Side-chain swaps in a minibinder against a DUF1579 protein

The target is a DUF1579 domain-containing protein from Cyanobacteriota.

Target sequence: MINVDTNHVPEIFTHHIGTWKGEYIKTDTKGHFSRSFWGSFTFNIEGINYDQVNYYEYADGGNLTLHFSGTFHEGILSMKSISYDDFSATAWDSGENTIIFRAEKTQNNDKILFLEMINLITPTHRVRCTQAFKNGVFDGVSFIEETKS

Starting minibinder: MTYKEKIIKLLDEYSDFFGDEEKIEEVKKILSDLSEYVLLILYYVMKKDVFFVKDEPDNEQIKKGPKMSINLAFELKKAE

Computed backbone of the complex, before any changes:
């Protein structure tokens, strides 16, 4: 079994440990949607330490790997990324098999905010829905349905 | 409950978040024409809107989520 510090790590987070795969669907601010890319997301917790690897695969054969790490303190996950200099995030248990995730980064002088709802539907099936904001202005939505391998 | 039924429940319980009653009724009418996968997408996008508006009810940018979700329903209908 996974060794986690239950005084700091809410139980819901332990159900997300593993590798999840799905395809992103994105919309613009008017609801026009397009498929974006395929993703594989590996989530792990050891003690109070959190690690996440995002692997993206694009239709043209290109790929991208992003790394995130963080710590849990009194039920709150705080995250940084070695892949982005200005990335920071927090996540928490919102009840009803739901984690809320809030992330910020700066890209080309634009402040990007992501608000994400992560719903665990079954032990191997989840969905994630994200609202994006660019410089404080609503900038569209993404959706991904994932299965755990 | 089916995803169609889950969507109707959200629209009824949180109609103030989603706005115009006429548009809400139009969304309900097209749900029977949407595939199960499209209904799943729509349901969870609307569910997210409800969670975020409940958490920050005075945030005008977050309140745009439900309006976008109403428009998304019609865009998903067109794409099918």
């Amino acid at each position: 079994m996974i060794n986690v510090d239950t005084n700091h790590v809410p139980e819901i987070f332990t159900h997300h440990i593993g590798t999840w795969k799905g395809e992103y669907i994105k919309t613009d601010t008017k609801g026009h949607f397009s498929r974006s890319f395929w993703g594989s997301f590996t989530f792990n917790i050891e003690g109070i330490n959190y690690d996440q690897v995002n692997y993206y695969e694009y239709a043209d054969g290109g790929n991208l790997t992003l790394h995130f790490s963080g710590t849990f303190h009194e039920g709150i996950l705080s995250m940084k990324s070695i892949s982005y200099d200005d990335f920071s995030a927090t996540a928490w248990d919102s009840g009803e098999n739901t984690i809320i995730f809030r992330a910020e980064k700066t890209q080309n002088n634009d402040k990007i905010l992501f608000l994400e709802m992560i719903n665990l539907i079954t032990p191997t099936h989840r969905v994630r829905c994200t609202q994006a904001f660019k410089n404080g202005v609503f900038d569209g939505v993404s959706f991904i349905e994932e299965t755990k391998s | 409950m089916t995803y169609k039924e889950k969507i109707i429940k959200l629209l009824d319980e949180y109609s103030d978040f989603f706005g115009d009653e006429e548009k809400i009724e139009e969304v309900k009418k097209i749900l029977s024409d949407l595939s199960e996968y499209v209904l799943l997408i729509l349901y969870y996008v609307m569910k997210k809107d409800v969670f975020f508006v409940k958490d920050e009810p005075d945030n005008e940018q977050i309140k745009k989520g439900p309006k976008m979700s109403i428009n998304l329903a019609f865009e998903l209908k067109k794409a099918e």

Every structure here, like every gain, loss or tie in binding, is a computational estimate rather than a measurement.

Which binds more strongly, the p.Lys48Tyr variant or the starting design, our baseline? The baseline is predicted to, by far. Lys48, in the binder's third helix, lies against target Met117, Cys129 and Gln131 and hydrogen-bonds to Gln131. The tyrosine variant cannot be placed reliably on the target, perhaps because a rigid ring fits poorly where a flexible chain lay.

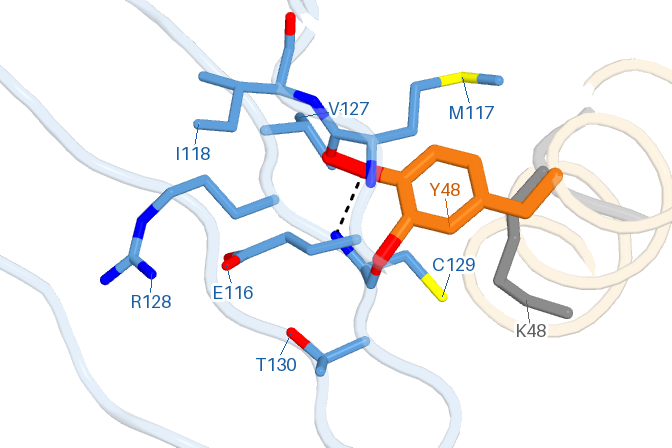
The p.Lys48Tyr swap, with the old side chain gray, the new one orange, and target residues including Met117, Val127 and Cys129 blue. Throughout, dashed lines are the polar contacts of just the one model drawn; a bond that most other predictions lack is treated as absent in the text.

Following p.Lys48Asn, how does the binder compare with the baseline? It is predicted to bind much worse. Asparagine keeps lysine's contacts and adds a hydrogen bond to the target's Cys129 backbone. Elsewhere, binder Glu75 gains a hydrogen bond to target His32, while binder Phe51 leaves target Thr98. These contacts do not explain so large a drop.

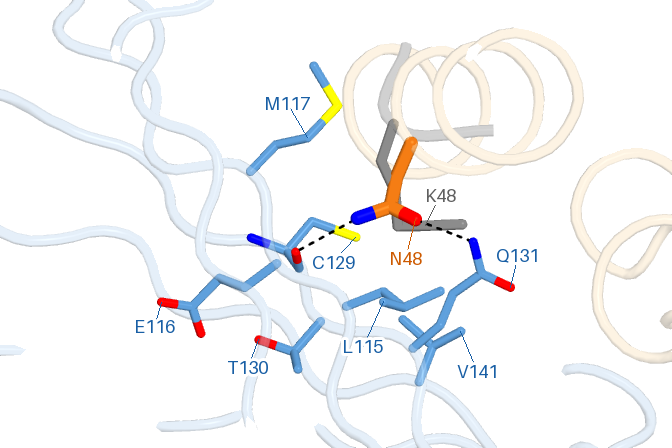
The p.Lys48Asn swap beside target Met117, Cys129 and Gln131.

Is the p.Lys48His version a better binder than the baseline? No, it is expected to be far poorer. Histidine retains lysine's contacts, reaches target Leu115 and Glu116, and hydrogen-bonds to the Leu115 backbone. Binder Asp49 gains a hydrogen bond to target Gln131, and binder Leu72 leaves target Gly31. Burying a polar ring may cost more than the added bonds repay.

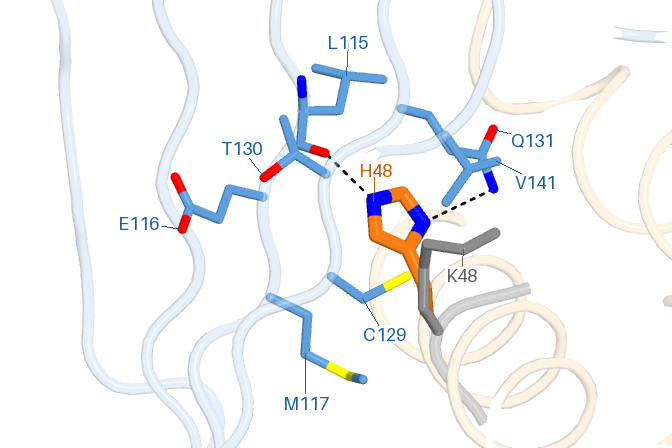
The p.Lys48His swap with target Leu115, Met117, Cys129 and Gln131.

Is p.Glu75Asp, in the binder's fourth helix, going to make binding worse? Yes, much worse in the prediction. Glutamate only grazes target Lys30 and His32, whereas the shorter aspartate rests against Lys30. Binder Ala79 meets target His32, and binder Leu72 loses target Gly31. With the charge unchanged, these small rearrangements offer no clear cause.

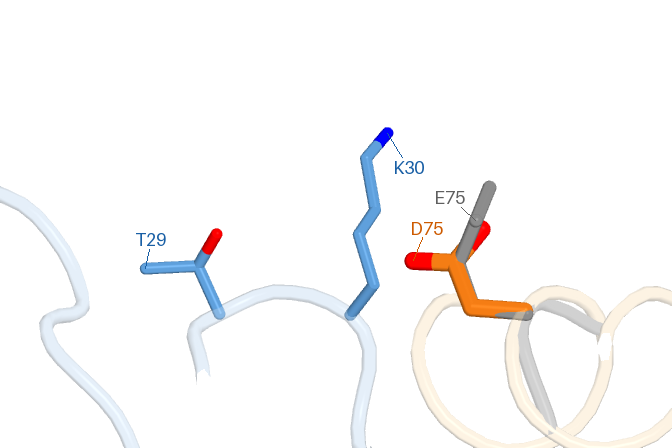
The p.Glu75Asp swap near target Thr29 and Lys30, with the old binder laid onto the new pose.

Does p.Lys48Asp improve binding, or is it a liability? It is a severe predicted liability. Lysine's contacts with target Met117, Cys129 and Gln131 give way to an uncertain binding arrangement. Aspartate holds its charge close to the backbone, which plausibly suits the largely nonpolar methionine and cysteine poorly.

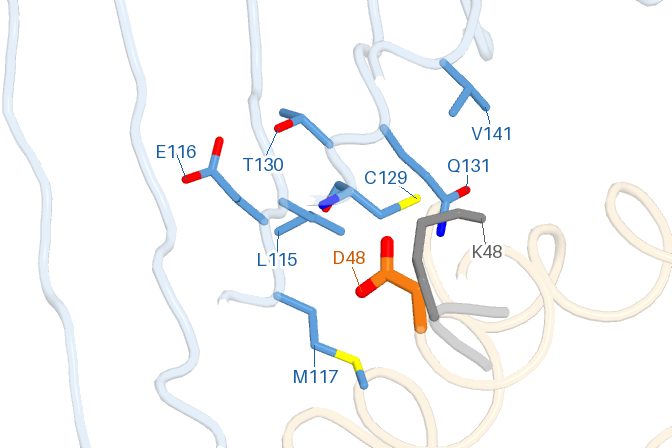
The p.Lys48Asp swap among target Met117, Cys129 and Gln131.

How does p.Phe52Asp rank against the baseline? The baseline is computed to bind far more strongly. Phe52, in the binder's third helix, sits against target Ile100, Leu115 and Glu116, and the aspartate variant has no dependable placement. The likely trouble is trading a hydrophobic ring for an acid beside greasy side chains.

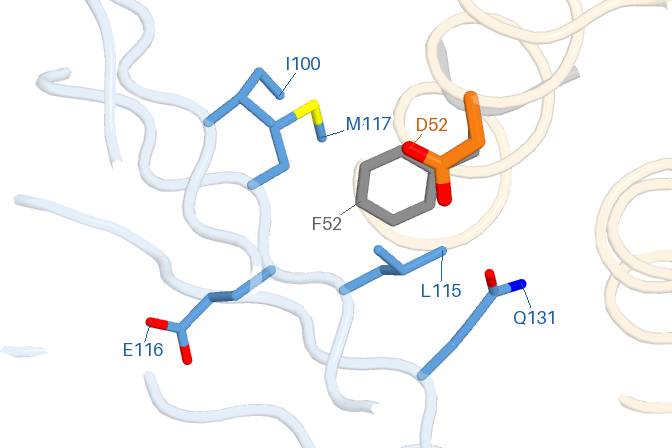
The p.Phe52Asp swap with target Ile100, Leu115 and Glu116.

After p.Tyr44Met, how does binding compare? It is predicted to fall far below the baseline. The binder's Tyr44, also in the third helix, covers target Val127 and Phe143, but with methionine the complex is too uncertain to read. Since methionine is hydrophobic too, the ring's shape or its hydroxyl may matter.

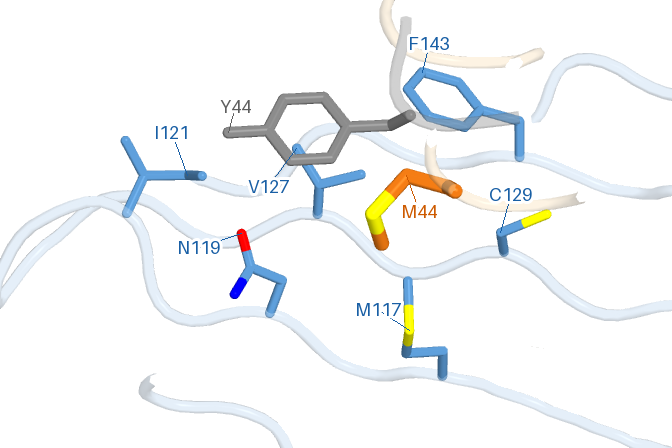
The p.Tyr44Met swap near target Ile121, Val127 and Phe143.

Does p.Lys47Tyr make a better binder than the baseline? No, the model makes it a much poorer one. Lys47 extends from the binder's third helix along target Met117. Tyrosine brings bulk and removes a positive charge, but without a trustworthy structure for the variant, neither can be singled out.

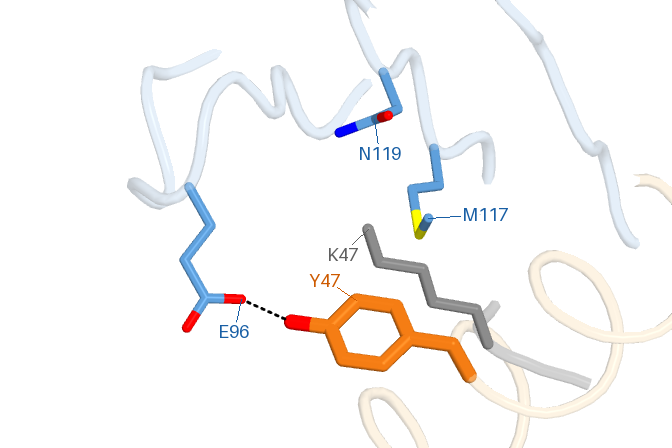
The p.Lys47Tyr swap beside target Glu96, Met117 and Asn119.

Will the p.Met68Phe variant bind the target worse? Yes, far worse by prediction. Met68, in the binder's fourth helix, contacts target Phe138, and phenylalanine keeps that contact while adding target Val141. The contacts alone do not account for the loss, though a rigid ring may adapt less well than methionine.

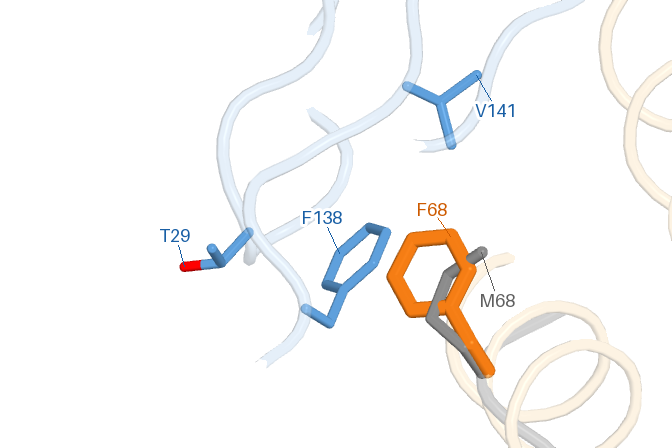
The p.Met68Phe swap with target Thr29, Phe138 and Val141, the old binder overlaid on the new pose.

Is p.Leu72Glu a help or a liability? It is computed to be a major liability. Leu72, further along the binder's fourth helix, leans on target Gly31, and the glutamate variant finds no convincing position. Glycine has no side chain to pair with a charge, so a nonpolar neighbour probably suits it better.

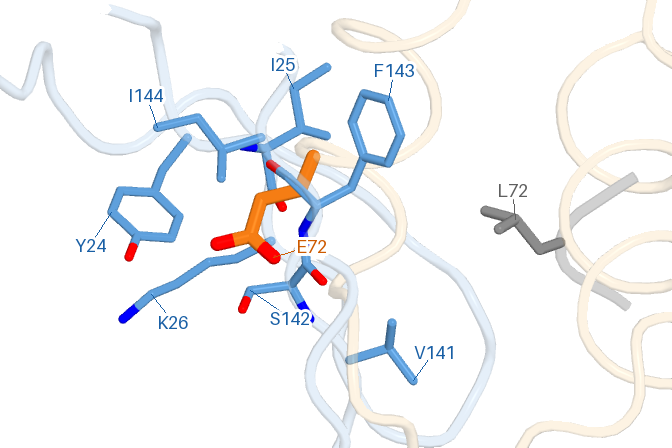
The p.Leu72Glu variant laid onto the earlier design's pose, with target Ile25, Val141 and Phe143.

Between p.Tyr44Arg and the baseline, which binds more strongly? The baseline does, by a wide predicted margin. The ring that lay on target Val127 and Phe143 is gone, and the variant's placement is unreliable. Together with the methionine result, this suggests that a flexible chain, charged or not, is a poor substitute for tyrosine.

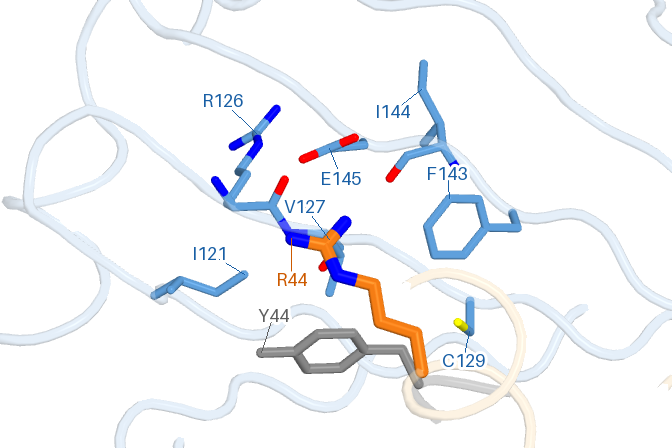
The p.Tyr44Arg variant laid onto the earlier design's pose, with target Val127, Phe143 and Glu145.

Following p.Phe52Arg, how does the binder fare against the baseline? It is expected to bind much worse. No reliable arrangement replaces phenylalanine's contacts with target Ile100, Leu115 and Glu116. Both charges have now done badly here, which points to a need for hydrophobic packing despite the nearby glutamate.

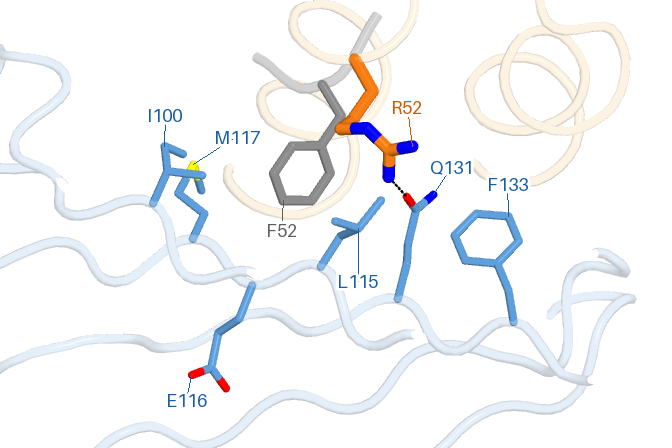
The p.Phe52Arg swap among target Ile100, Leu115, Glu116 and Phe133.

Is the p.Lys48Ala version a better binder than the baseline? Yes, it is predicted to be better, and it becomes the new baseline. Alanine still touches target Met117 and Cys129 but gives up Gln131, which now hydrogen-bonds to binder Asp49. Binder Val38 and Glu75 settle against target Phe33 and Lys30 respectively, while binder Leu72 leaves target Gly31. A small nonpolar group seems to fit this spot better than any of the larger, more polar ones tried.

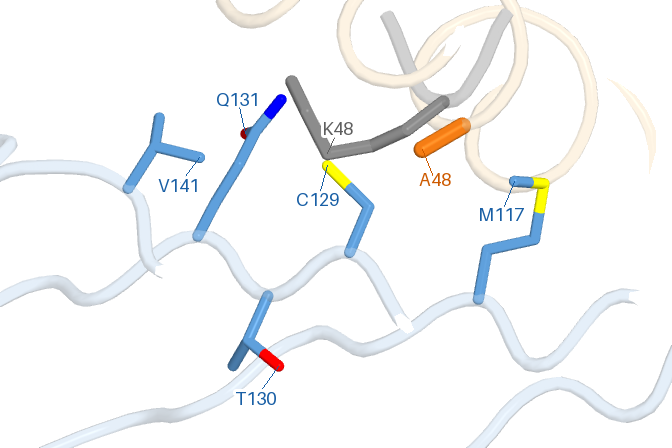
The p.Lys48Ala swap beside target Met117, Cys129 and Gln131.

Is p.Leu40Asn, added to the Ala48 baseline, going to weaken binding? No, predicted binding is about equal, and the baseline keeps leucine. This third-helix position trades a nonpolar contact with target Phe143 for a hydrogen bond to target Glu145, while binder Tyr37 picks up target Ile25 and Phe33. The gains and the loss in this step may simply cancel.

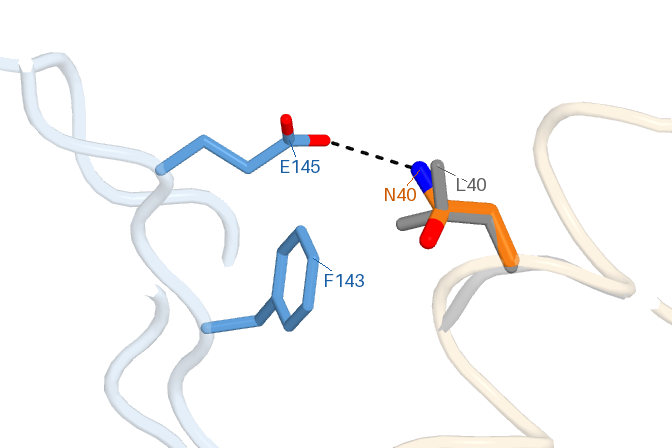
The p.Leu40Asn swap with target Phe143 and Glu145.

Does p.Asp55Met improve binding, or is it a liability? It improves predicted binding and joins Ala48 in the baseline. Asp55, in the binder's third helix, lies against target Trp92 and hydrogen-bonds to it and to target Ser94, whereas methionine only brushes Trp92. The binder shifts: its Tyr37 gains target Ile25 and Glu145, and its Ile41 gains Ile25. Its Val38 and Ile41 leave target Phe33, and its Tyr44 leaves target Phe143. The benefit may come from this repositioning or from shedding a charge, since methionine itself makes so little contact.

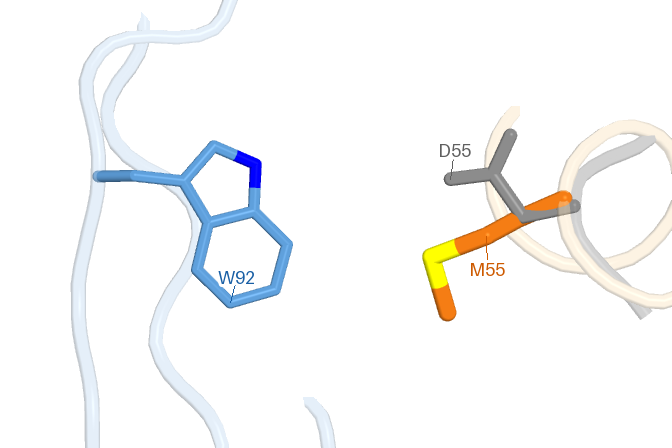
The p.Asp55Met swap near target Trp92, with the old binder laid onto the new pose.

How does p.Tyr44Arg rank against the baseline that carries Ala48 and Met55? The baseline is predicted to bind far more strongly, so tyrosine stays. Binder Tyr44 now rests on target Asn119, Ile121 and Val127. Arginine keeps only Val127 of these and reaches target Phe143, while binder Lys47 loses its hydrogen bond to target Asn119. This mostly nonpolar patch again appears to prefer the ring.

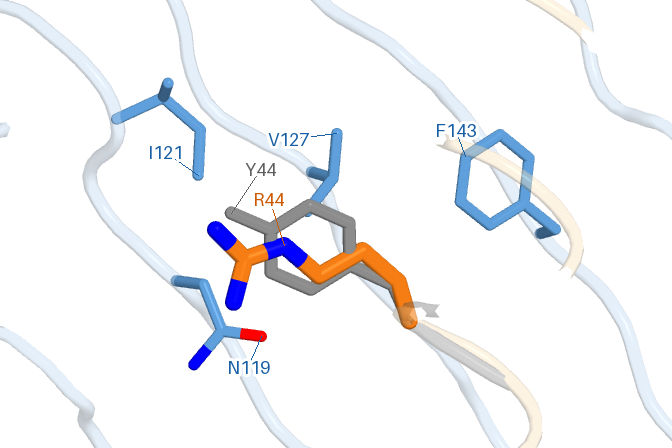
The p.Tyr44Arg swap with target Asn119, Ile121, Val127 and Phe143.

The best design overall is p.Lys48Ala/p.Asp55Met, predicted to bind far better than the start: MTYKEKIIKLLDEYSDFFGDEEKIEEVKKILSDLSEYVLLILYYVMKADVFFVKMEPDNEQIKKGPKMSINLAFELKKAE

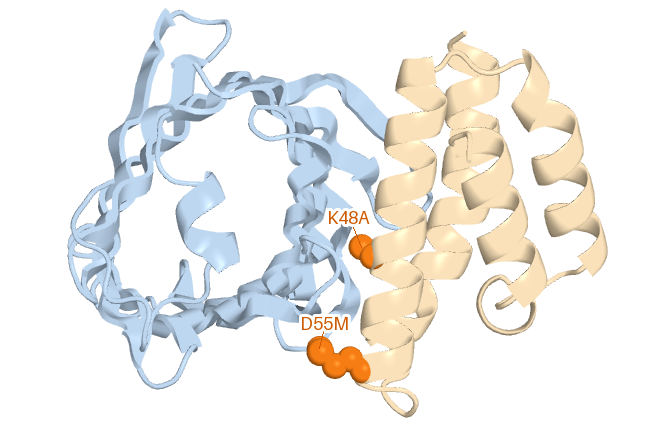
The whole final complex, with the target pale blue, the binder pale orange, and side chains that differ from the start as orange spheres.

What does this target want from a binder? The predictions favor a largely hydrophobic face, supplied by the third and fourth helices, across the target's strands. On the binder's third helix they favor aromatic Tyr44 over target Ile121 and Val127, hydrophobic Phe52 over target Ile100 and Leu115, and small Ala48 against target Met117 and Cys129. Binder Lys47 and Asp49 add hydrogen bonds to target Asn119 and Gln131 respectively. On the fourth helix they favor flexible Met68 by target Phe138, nonpolar Leu72 by target Gly31, and Glu75 over the shorter aspartate.

Binder position 55 does better with methionine than aspartate, and position 40 accepts leucine or asparagine. The predictions argue against charges at binder positions 44, 52 and 72, methionine at 44, rings at 47 and 68, and bulky or polar side chains at 48, even when they make extra hydrogen bonds.